Editing a minibinder against ribosomal protein bL28

The starting design is a 67-residue minibinder whose three helices all touch its target, large ribosomal subunit protein bL28 from Flavobacterium johnsoniae.

Target sequence: MSRVCDLTGKRAMVGNNVSHAMNKTKRKFSVNLVKKRFYLPEEDRWITLRVAASTIKTINKNGITAVLKKAQSEGFIK

Starting design: SDIDILERIYDKVKELADEHLPEELRNIISRQADYLLRKAKEEPEKASNYLIDMYILLEVVREYANQ

The predicted pose of the binder on its target:
């Protein structure tokens, strides 16, 4: 398995193997975000950014296929 | 090609970062986007990996812009 994404680390996740997975509840506005650490190679440091959980899950599950589908639906593929 | 798609996403990342992010975060995101594009051109056999990373970066910027 080659690394899929240096930004997200090397873990391939199936389901919710993180015990912090959000439960379905009220006040869902904040449940769409997860914190991810990204490595900046030229600066040799990590930063933490917030990203939509659904995007990360779909990419972890389907890889480049999910990205290409989204890119096509958003007009980046012509 | 994956690189053509990556470049289009890169352009959007730069546009949204310039429009919506505070200067410090904009500089960080812009440098990471530049890095990903450079790596994709240097290592085209890994372009799909860099495309995934660039798209994730776009979603990060979109989330910030949506606030």
């Amino acid at each position: 398995m080659s690394r899929v994404c240096d930004l997200t680390g090397k873990r391939a996740m199936v389901g919710n193997n993180v015990s912090h997975a959000m439960n379905k509840t009220k006040r869902k506005f904040s449940v769409n975000l997860v914190k991810k650490r990204f490595y900046l190679p030229e600066e040799d440091r990590w930063i933490t950014l917030r990203v939509a959980a659904s995007t990360i899950k779909t990419i972890n599950k389907n890889g480049i296929t999910a990205v290409l589908k989204k890119a096509q639906s958003e007009g980046f593929i012509k | 090609s994956d690189i053509d798609i990556l470049e289009r996403i890169y352009d959007k990342v730069k546009e949204l970062a310039d429009e919506h992010l505070p200067e410090e975060l904009r500089n960080i995101i812009s440098r990471q986007a530049d890095y990903l594009l450079r790596k994709a051109k240097e290592e085209p056999e890994k372009a799909s990996n860099y495309l995934i990373d660039m798209y994730i970066l776009l979603e990060v910027v979109r989330e910030y812009a949506n606030q």

The binder's third helix lies across a largely hydrophobic target surface that includes Phe38, Ile64 and Val67. Its first helix meets the target's Phe76, and its second offers arginines to the target's acidic loop at Glu42 and Glu43. All structures and binding changes here are computed by a model, not measured.

1. The binder's Ile9 rests on target Phe76, Leu25 grazes target Leu49, and Ser48 meets target Ile64. With isoleucine 9 to tryptophan, leucine 25 to tryptophan and serine 48 to valine, is binding tighter or looser than at the start? Prediction: Looser. The mutant cannot be placed reliably, so its contacts are unknown. Two bulky rings may crowd the interface.

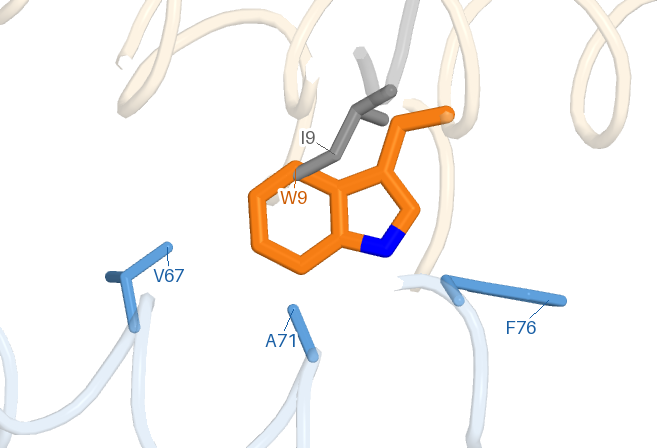
Isoleucine 9 to tryptophan, with the old side chain gray, the new one orange, and target Val67, Ala71 and Phe76 blue. These views use one predicted model apiece and draw its polar contacts as dashes; the text counts only contacts that most of the models share.

2. In the binder's third helix, Asp53 touches target Cys5 and Glu63 touches target Leu33. Are aspartate 53 to tryptophan and glutamate 63 to leucine likely to reinforce the interaction? Prediction: No, they likely undermine it. Again no dependable arrangement emerges, leaving no contacts to explain the loss.

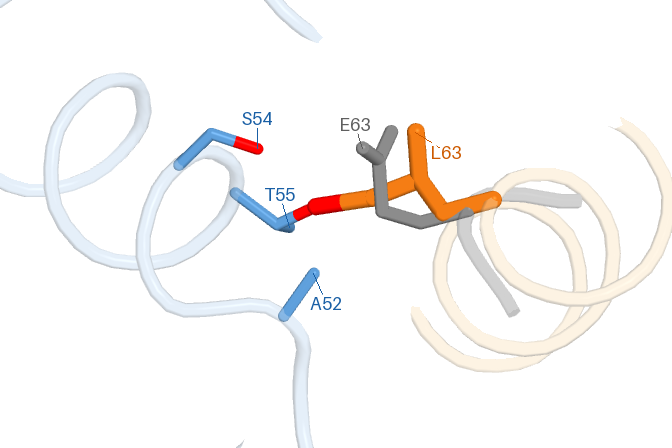
Glutamate 63 to leucine near target Ala52, Ser54 and Thr55, with the old binder laid onto the new pose.

3. Along that helix, Tyr55 hydrogen-bonds to target Glu74, Leu58 touches target Phe76, and Val60 sits against target Phe38, Leu49 and Val51. Are tyrosine 55 to phenylalanine, leucine 58 to tyrosine and valine 60 to alanine favourable or unfavourable together? Prediction: Favourable, and this becomes the running best. Phe55 still lies against target Val67 and Lys70, Tyr58 takes over the hydrogen bond while touching Phe76, and Ala60 meets Leu49. Position 58 may be the better home for the hydroxyl, though no edit is tested alone.

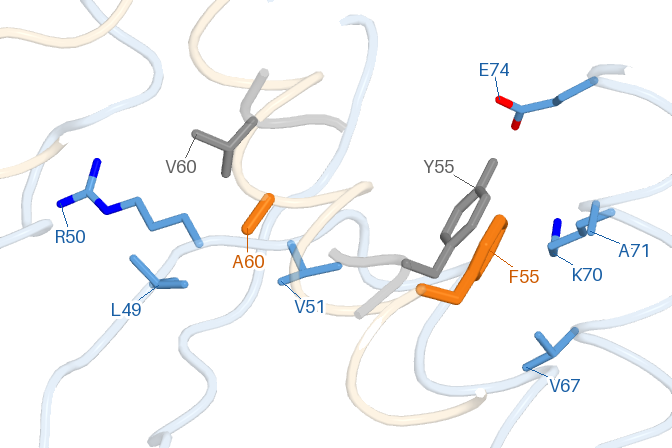
Tyrosine 55 to phenylalanine and valine 60 to alanine, with target Leu49, Val67, Lys70 and Glu74.

4. The binder's Arg8 hydrogen-bonds to the backbone of target Phe76, and Arg38 forms a salt bridge with target Glu42. Suppose we change arginine 8 to glutamine and arginine 38 to glutamate. Is binding expected to drop? Prediction: Yes. Gln8 only brushes Phe76, and Glu38 makes no lasting contact. New hydrogen bonds elsewhere apparently cannot repay losing both arginines and putting an acid near an acidic loop.

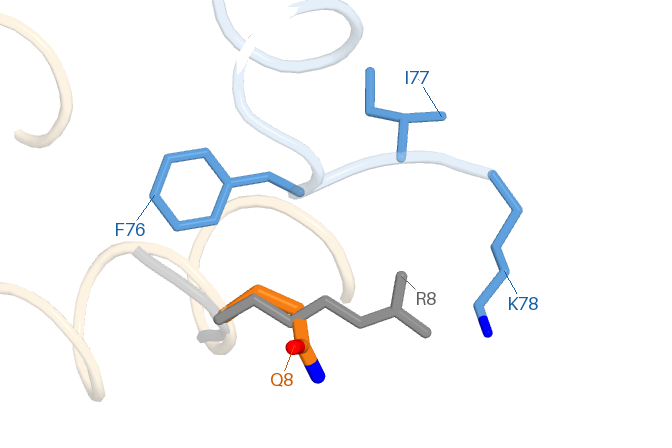
Arginine 8 to glutamine beside target Phe76, Ile77 and Lys78.

5. The binder's Tyr35, in the second helix, leans on target Pro41, while its Tyr64 has no regular partner. Do tyrosine 35 to isoleucine and tyrosine 64 to tryptophan make a better binder than the running best? Prediction: No, a poorer one. Ile35 touches target Glu42 instead, and Trp64 stays unengaged. Aromatic rings pack well against proline, so losing that pairing may be the cost.

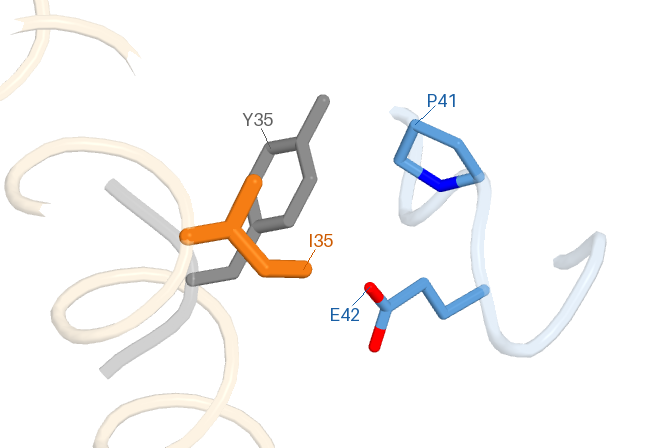
Tyrosine 35 to isoleucine beside target Pro41 and Glu42.

6. Take the binder's Tyr35 again, on target Pro41, and its free terminal Gln67. With tyrosine 35 to tryptophan and glutamine 67 to histidine, is binding tighter or looser? Prediction: Looser. Trp35 covers target Pro41 and Glu42, and His67 skims target Thr8, Leu33 and Arg50. These contacts do not explain the decline.

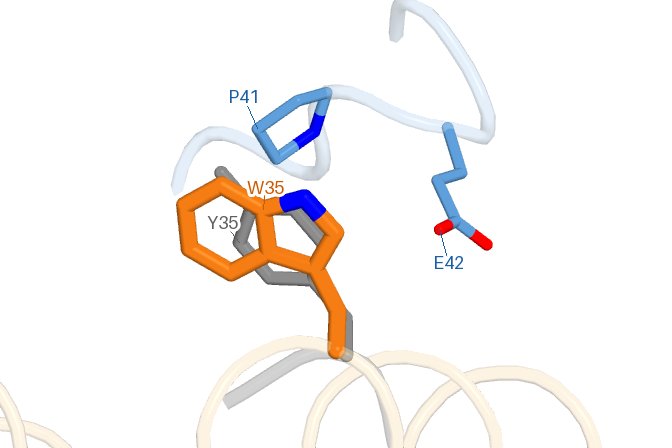
Tyrosine 35 to tryptophan beside target Pro41 and Glu42.

7. The binder's Arg31 pairs with target Glu43, Tyr58 bonds to target Glu74, and Glu59 touches target Thr55 close to Glu74's like charge. Would arginine 31 to lysine, tyrosine 58 to isoleucine and glutamate 59 to methionine reinforce the interaction? Prediction: No, they likely weaken it. Lys31 keeps the salt bridge, Ile58 holds only target Phe76, and Met59 makes glancing contacts. The binder shifts, and its Arg8 lets go of Phe76. The lost hydrogen bonds may outweigh any relief of repulsion.

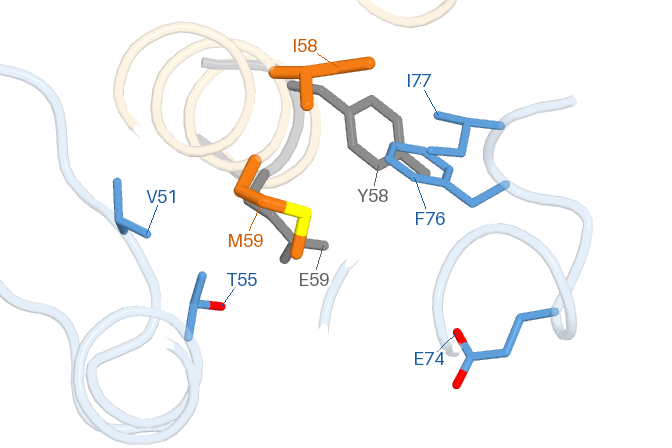
Tyrosine 58 to isoleucine and glutamate 59 to methionine, with target Val51, Thr55, Glu74 and Phe76.

8. The binder's Asp2 scarcely reaches target Leu68, and Ile28 lies against target Arg45 and Ile47. Are aspartate 2 to tyrosine and isoleucine 28 to leucine favourable or unfavourable? Prediction: Favourable, and both carry forward. Tyr2 covers target Ile64 and Leu68, Leu28 meets target Leu40, Glu43 and Arg45, and the binder's Glu24 gains a salt bridge to Arg45. Broader hydrophobic coverage plausibly helps, through either edit or both.

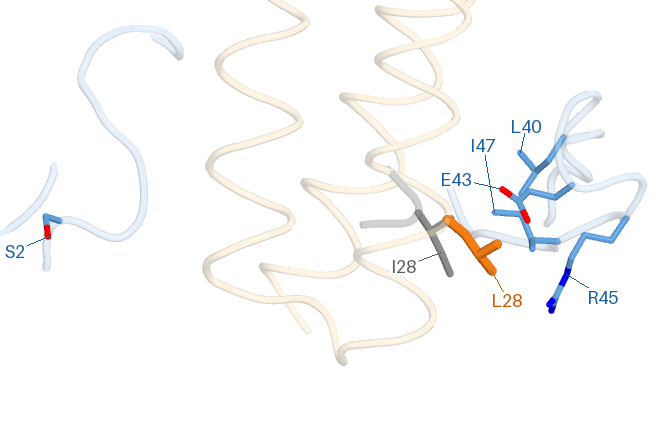
Isoleucine 28 to leucine among target Leu40, Glu43, Arg45 and Ile47.

9. The binder's Tyr58 and Arg62 both bond to target Glu74, while Glu59 touches target Thr55. Assume tyrosine 58 to phenylalanine, glutamate 59 to tyrosine and arginine 62 to histidine. Should binding drop? Prediction: Yes, sharply. Tyr59 gains hydrogen bonds to target Leu7, Thr8 and Thr55, but Phe58 lacks the bonding hydroxyl and His62 loses the salt bridge. Depriving Glu74 of both polar partners is a likely cause.

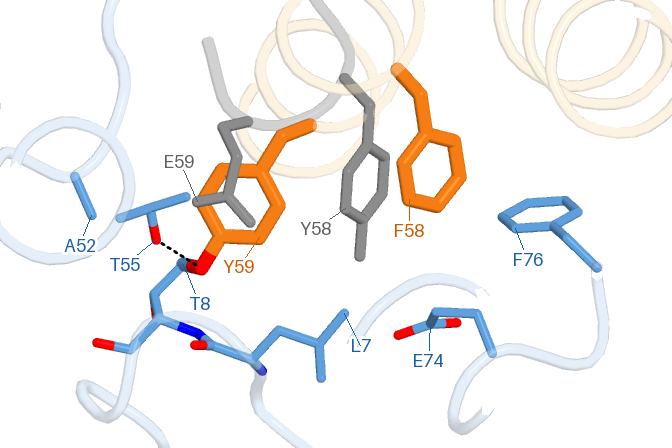
Glutamate 59 to tyrosine and tyrosine 58 to phenylalanine, with target Leu7, Thr8, Thr55, Glu74 and Phe76.

10. Neither Leu16 in the binder's first helix nor Asn27 in its second consistently touches the target. Do leucine 16 to isoleucine and asparagine 27 to arginine give a better binder? Prediction: Yes, slightly, and both are kept. Ile16 stays out of contact, while Arg27 forms a salt bridge with target Glu43. Extra positive charge at the acidic loop seems the likelier contributor, though it is not isolated.

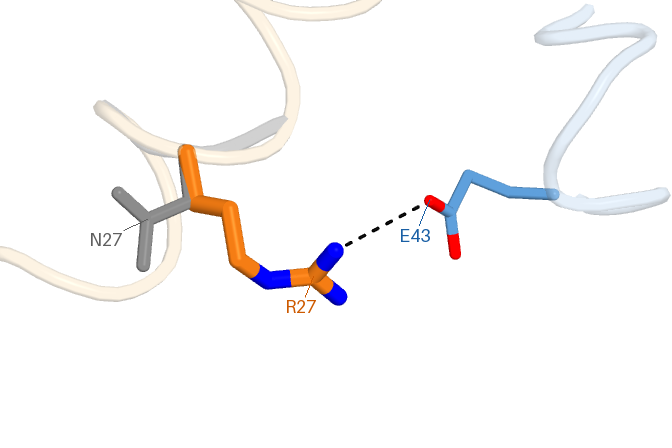
Asparagine 27 to arginine beside target Glu43.

11. The binder's Leu28 touches target Leu40, Glu43 and Arg45, while Leu51 and Ile52 share target Ile64. With leucine 28 to tryptophan, leucine 51 to isoleucine and isoleucine 52 to methionine, does the mutant bind tighter or looser? Prediction: Much looser. Ile51 and Met52 retain the old partners, and Trp28 reaches target Phe38 and Ile47. However, the binder's Arg27 loses its salt bridge and Tyr2 leaves Ile64, suggesting that added bulk disturbs the wider fit.

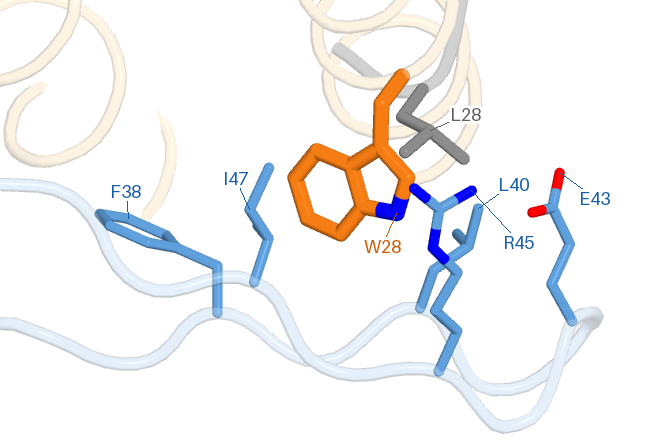
Leucine 28 to tryptophan among target Phe38, Leu40, Glu43, Arg45 and Ile47.

12. The binder's Ile52 nestles against target Gly63, Ile64 and Val67, and Arg62 pairs with target Glu74. Are isoleucine 52 to glutamate and arginine 62 to asparagine likely to reinforce the interaction? Prediction: No, they likely undermine it. Glu52 keeps those neighbours and hydrogen-bonds to the backbone of Ile64, but Asn62 loses touch. Burying a charge and giving up a salt bridge could both be costly.

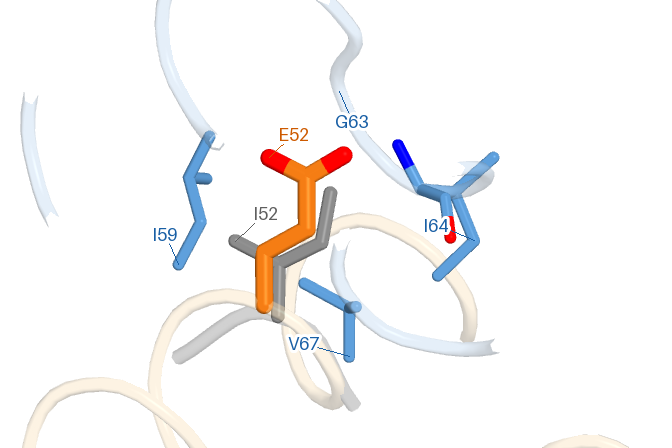
Isoleucine 52 to glutamate among target Ile59, Gly63, Ile64 and Val67.

13. The binder's Leu28 adjoins target Leu40, and its Ile56 sits among the target's Lys36, Phe38, Ile56 and Ile59. Are leucine 28 to lysine and isoleucine 56 to serine favourable or unfavourable? Prediction: Strongly unfavourable. No trustworthy placement is found. Replacing two hydrophobic side chains with polar ones probably removes packing that seats the binder.

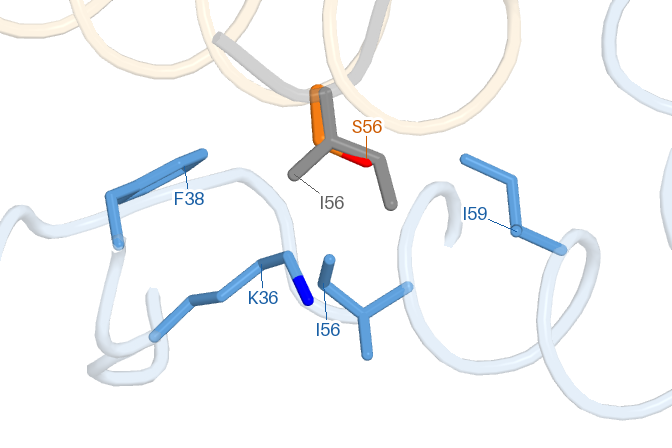
Binder isoleucine 56 to serine among the target's Lys36, Phe38, Ile56 and Ile59.

14. The binder's Arg27 pairs with target Glu43, and Leu51 touches target Ile64. If we introduce arginine 27 to histidine and leucine 51 to tyrosine, is binding expected to fall? Prediction: Yes, steeply. His27 hardly reaches Glu43, and although Tyr51 stays on Ile64, the binder's Tyr2 loses it. The missing salt bridge and competition between the rings may both matter.

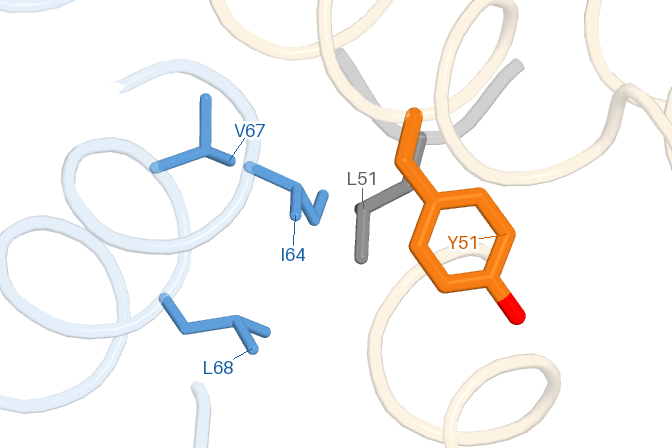
Leucine 51 to tyrosine beside target Ile64, Val67 and Leu68.

15. In the binder's third helix, Leu57 and Ala60 touch target Phe38, with Ala60 also on target Leu49. Do leucine 57 to tryptophan and alanine 60 to tyrosine improve on the running best? Prediction: No, this is a far poorer binder. Trp57 touches Phe38 and Leu49, and Tyr60 reaches target Arg50 and Val51, but the binder's Tyr2, Leu25 and Arg27 each lose a contact. Large rings here may prop the surfaces apart.

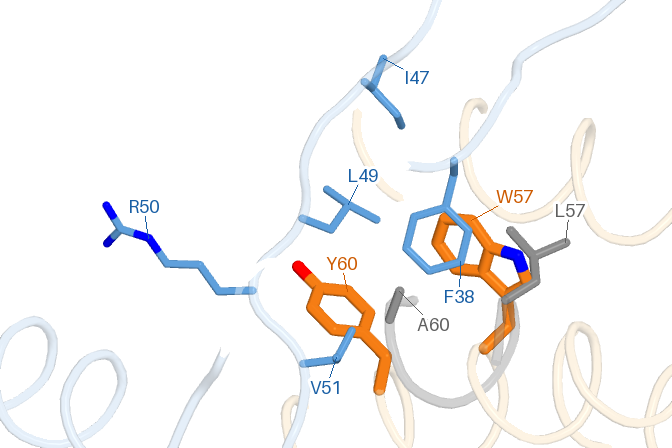
Alanine 60 to tyrosine and leucine 57 to tryptophan, with target Phe38, Leu49, Arg50 and Val51.

16. The binder's Lys12 lies against target Phe76, while its loop residue Pro44 has no stable contact. With lysine 12 to arginine and proline 44 to arginine, is binding tighter or looser? Prediction: Slightly tighter, and this becomes the running best. Arg12 still meets Phe76, and Arg44 remains free. Arginine's flat end may suit the ring, but the unchanged contacts leave the cause open.

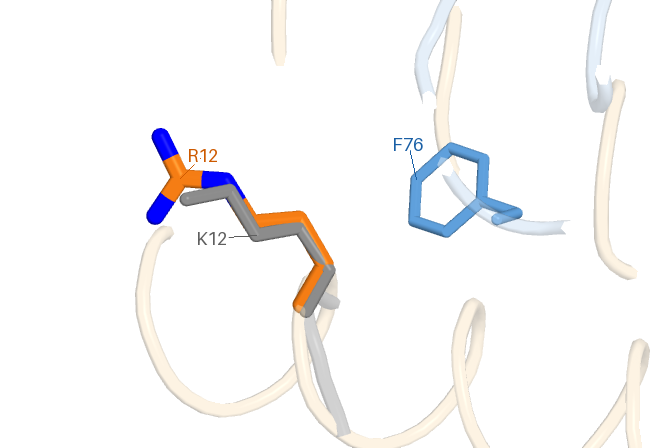
Lysine 12 to arginine beside target Phe76.

17. The binder's Leu6, in the first helix, and Lys46, in a loop, lack regular target partners. Would leucine 6 to threonine and lysine 46 to arginine reinforce the interaction? Prediction: No, they likely weaken it slightly. Neither new residue engages, yet the binder's Arg8 loses its hydrogen bond to target Phe76. Threonine favours helices less than leucine does, so the effect may be indirect.

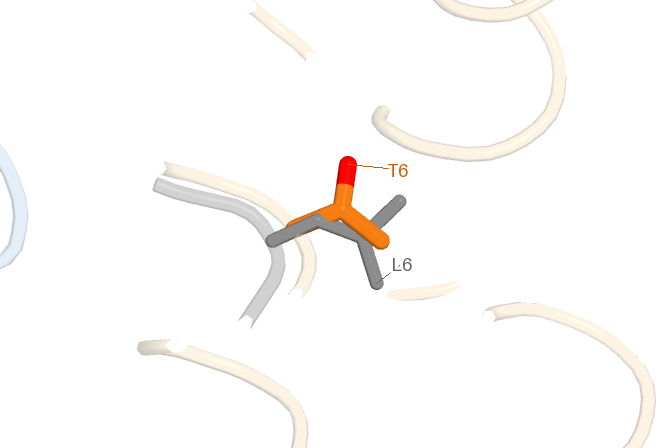
Leucine 6 to threonine, with no target residue close enough to draw.

18. Ser30 and Lys39, in the binder's second helix, make no sustained target contact. Are serine 30 to asparagine and lysine 39 to arginine favourable or unfavourable? Prediction: Neither; they look neutral and are not kept. Both replacements stay off the interface, and gains and losses elsewhere may cancel.

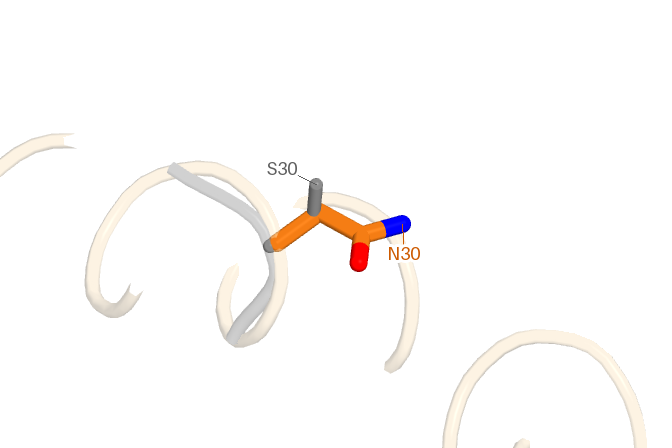
Serine 30 to asparagine, with no target residue close enough to draw.

19. The binder's Glu7, Pro22 and Tyr64 have no lasting hold on the target. Assume glutamate 7 to arginine, proline 22 to serine and tyrosine 64 to glutamate. Should binding drop? Prediction: No, it stays about level, and the running best stands. Only Glu64 comes within brushing distance, at target Leu49. The binder's Glu24 loses its salt bridge to target Arg45, which suggests that pairing is dispensable.

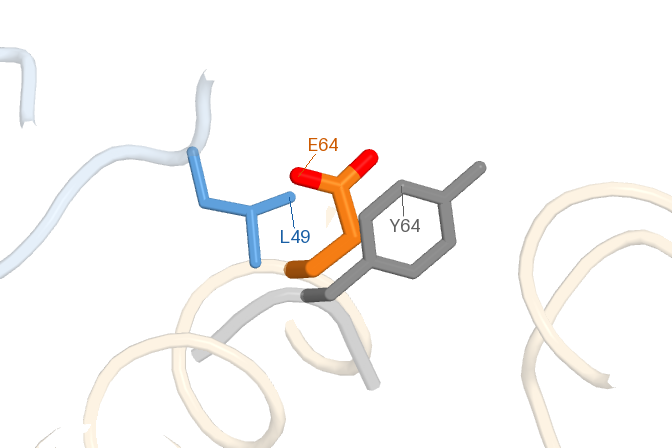
Tyrosine 64 to glutamate near target Leu49.

The best design overall is mutant 16, which also carries the edits of mutants 3, 8 and 10. It is predicted to bind far better than the start, with a confidently modelled interface.

Final design: SYIDILERIYDRVKEIADEHLPEELRRLISRQADYLLRKAKEEREKASNYLIDMFILYEAVREYANQ

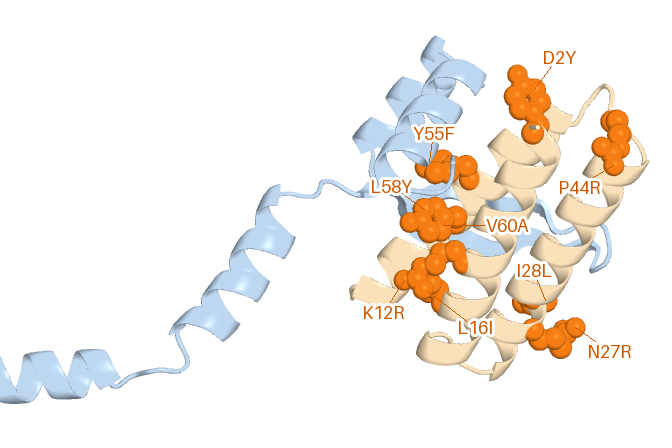
The final complex, with the target pale blue, the binder pale orange and side chains that differ from the start as orange spheres.

What does this target want? The predictions favour a hydrophobic face on the binder's third helix: Leu51, Ile52 and Phe55 around target Ile64 and Val67, with Ile56, Leu57 and a small Ala60 at target Phe38. They also favour two polar partners for target Glu74, the binder's Tyr58 and Arg62.

On the flanks, the preferred first helix lays Tyr2 on target Ile64 and Leu68 and gathers Arg8, Ile9 and Arg12 around target Phe76. The preferred second helix sets Leu28 and Tyr35 against target Leu40 and Pro41, and presents arginines at 27, 31 and 38 to the acidic loop.

Because the edits come in groups, each preference is an inference. With that caution, the predictions argue against large rings at binder positions 28, 51, 57 and 60, polar replacements at 28, 52 and 56, and trading away the partners of target Glu42, Glu43 or Glu74, even for new contacts elsewhere.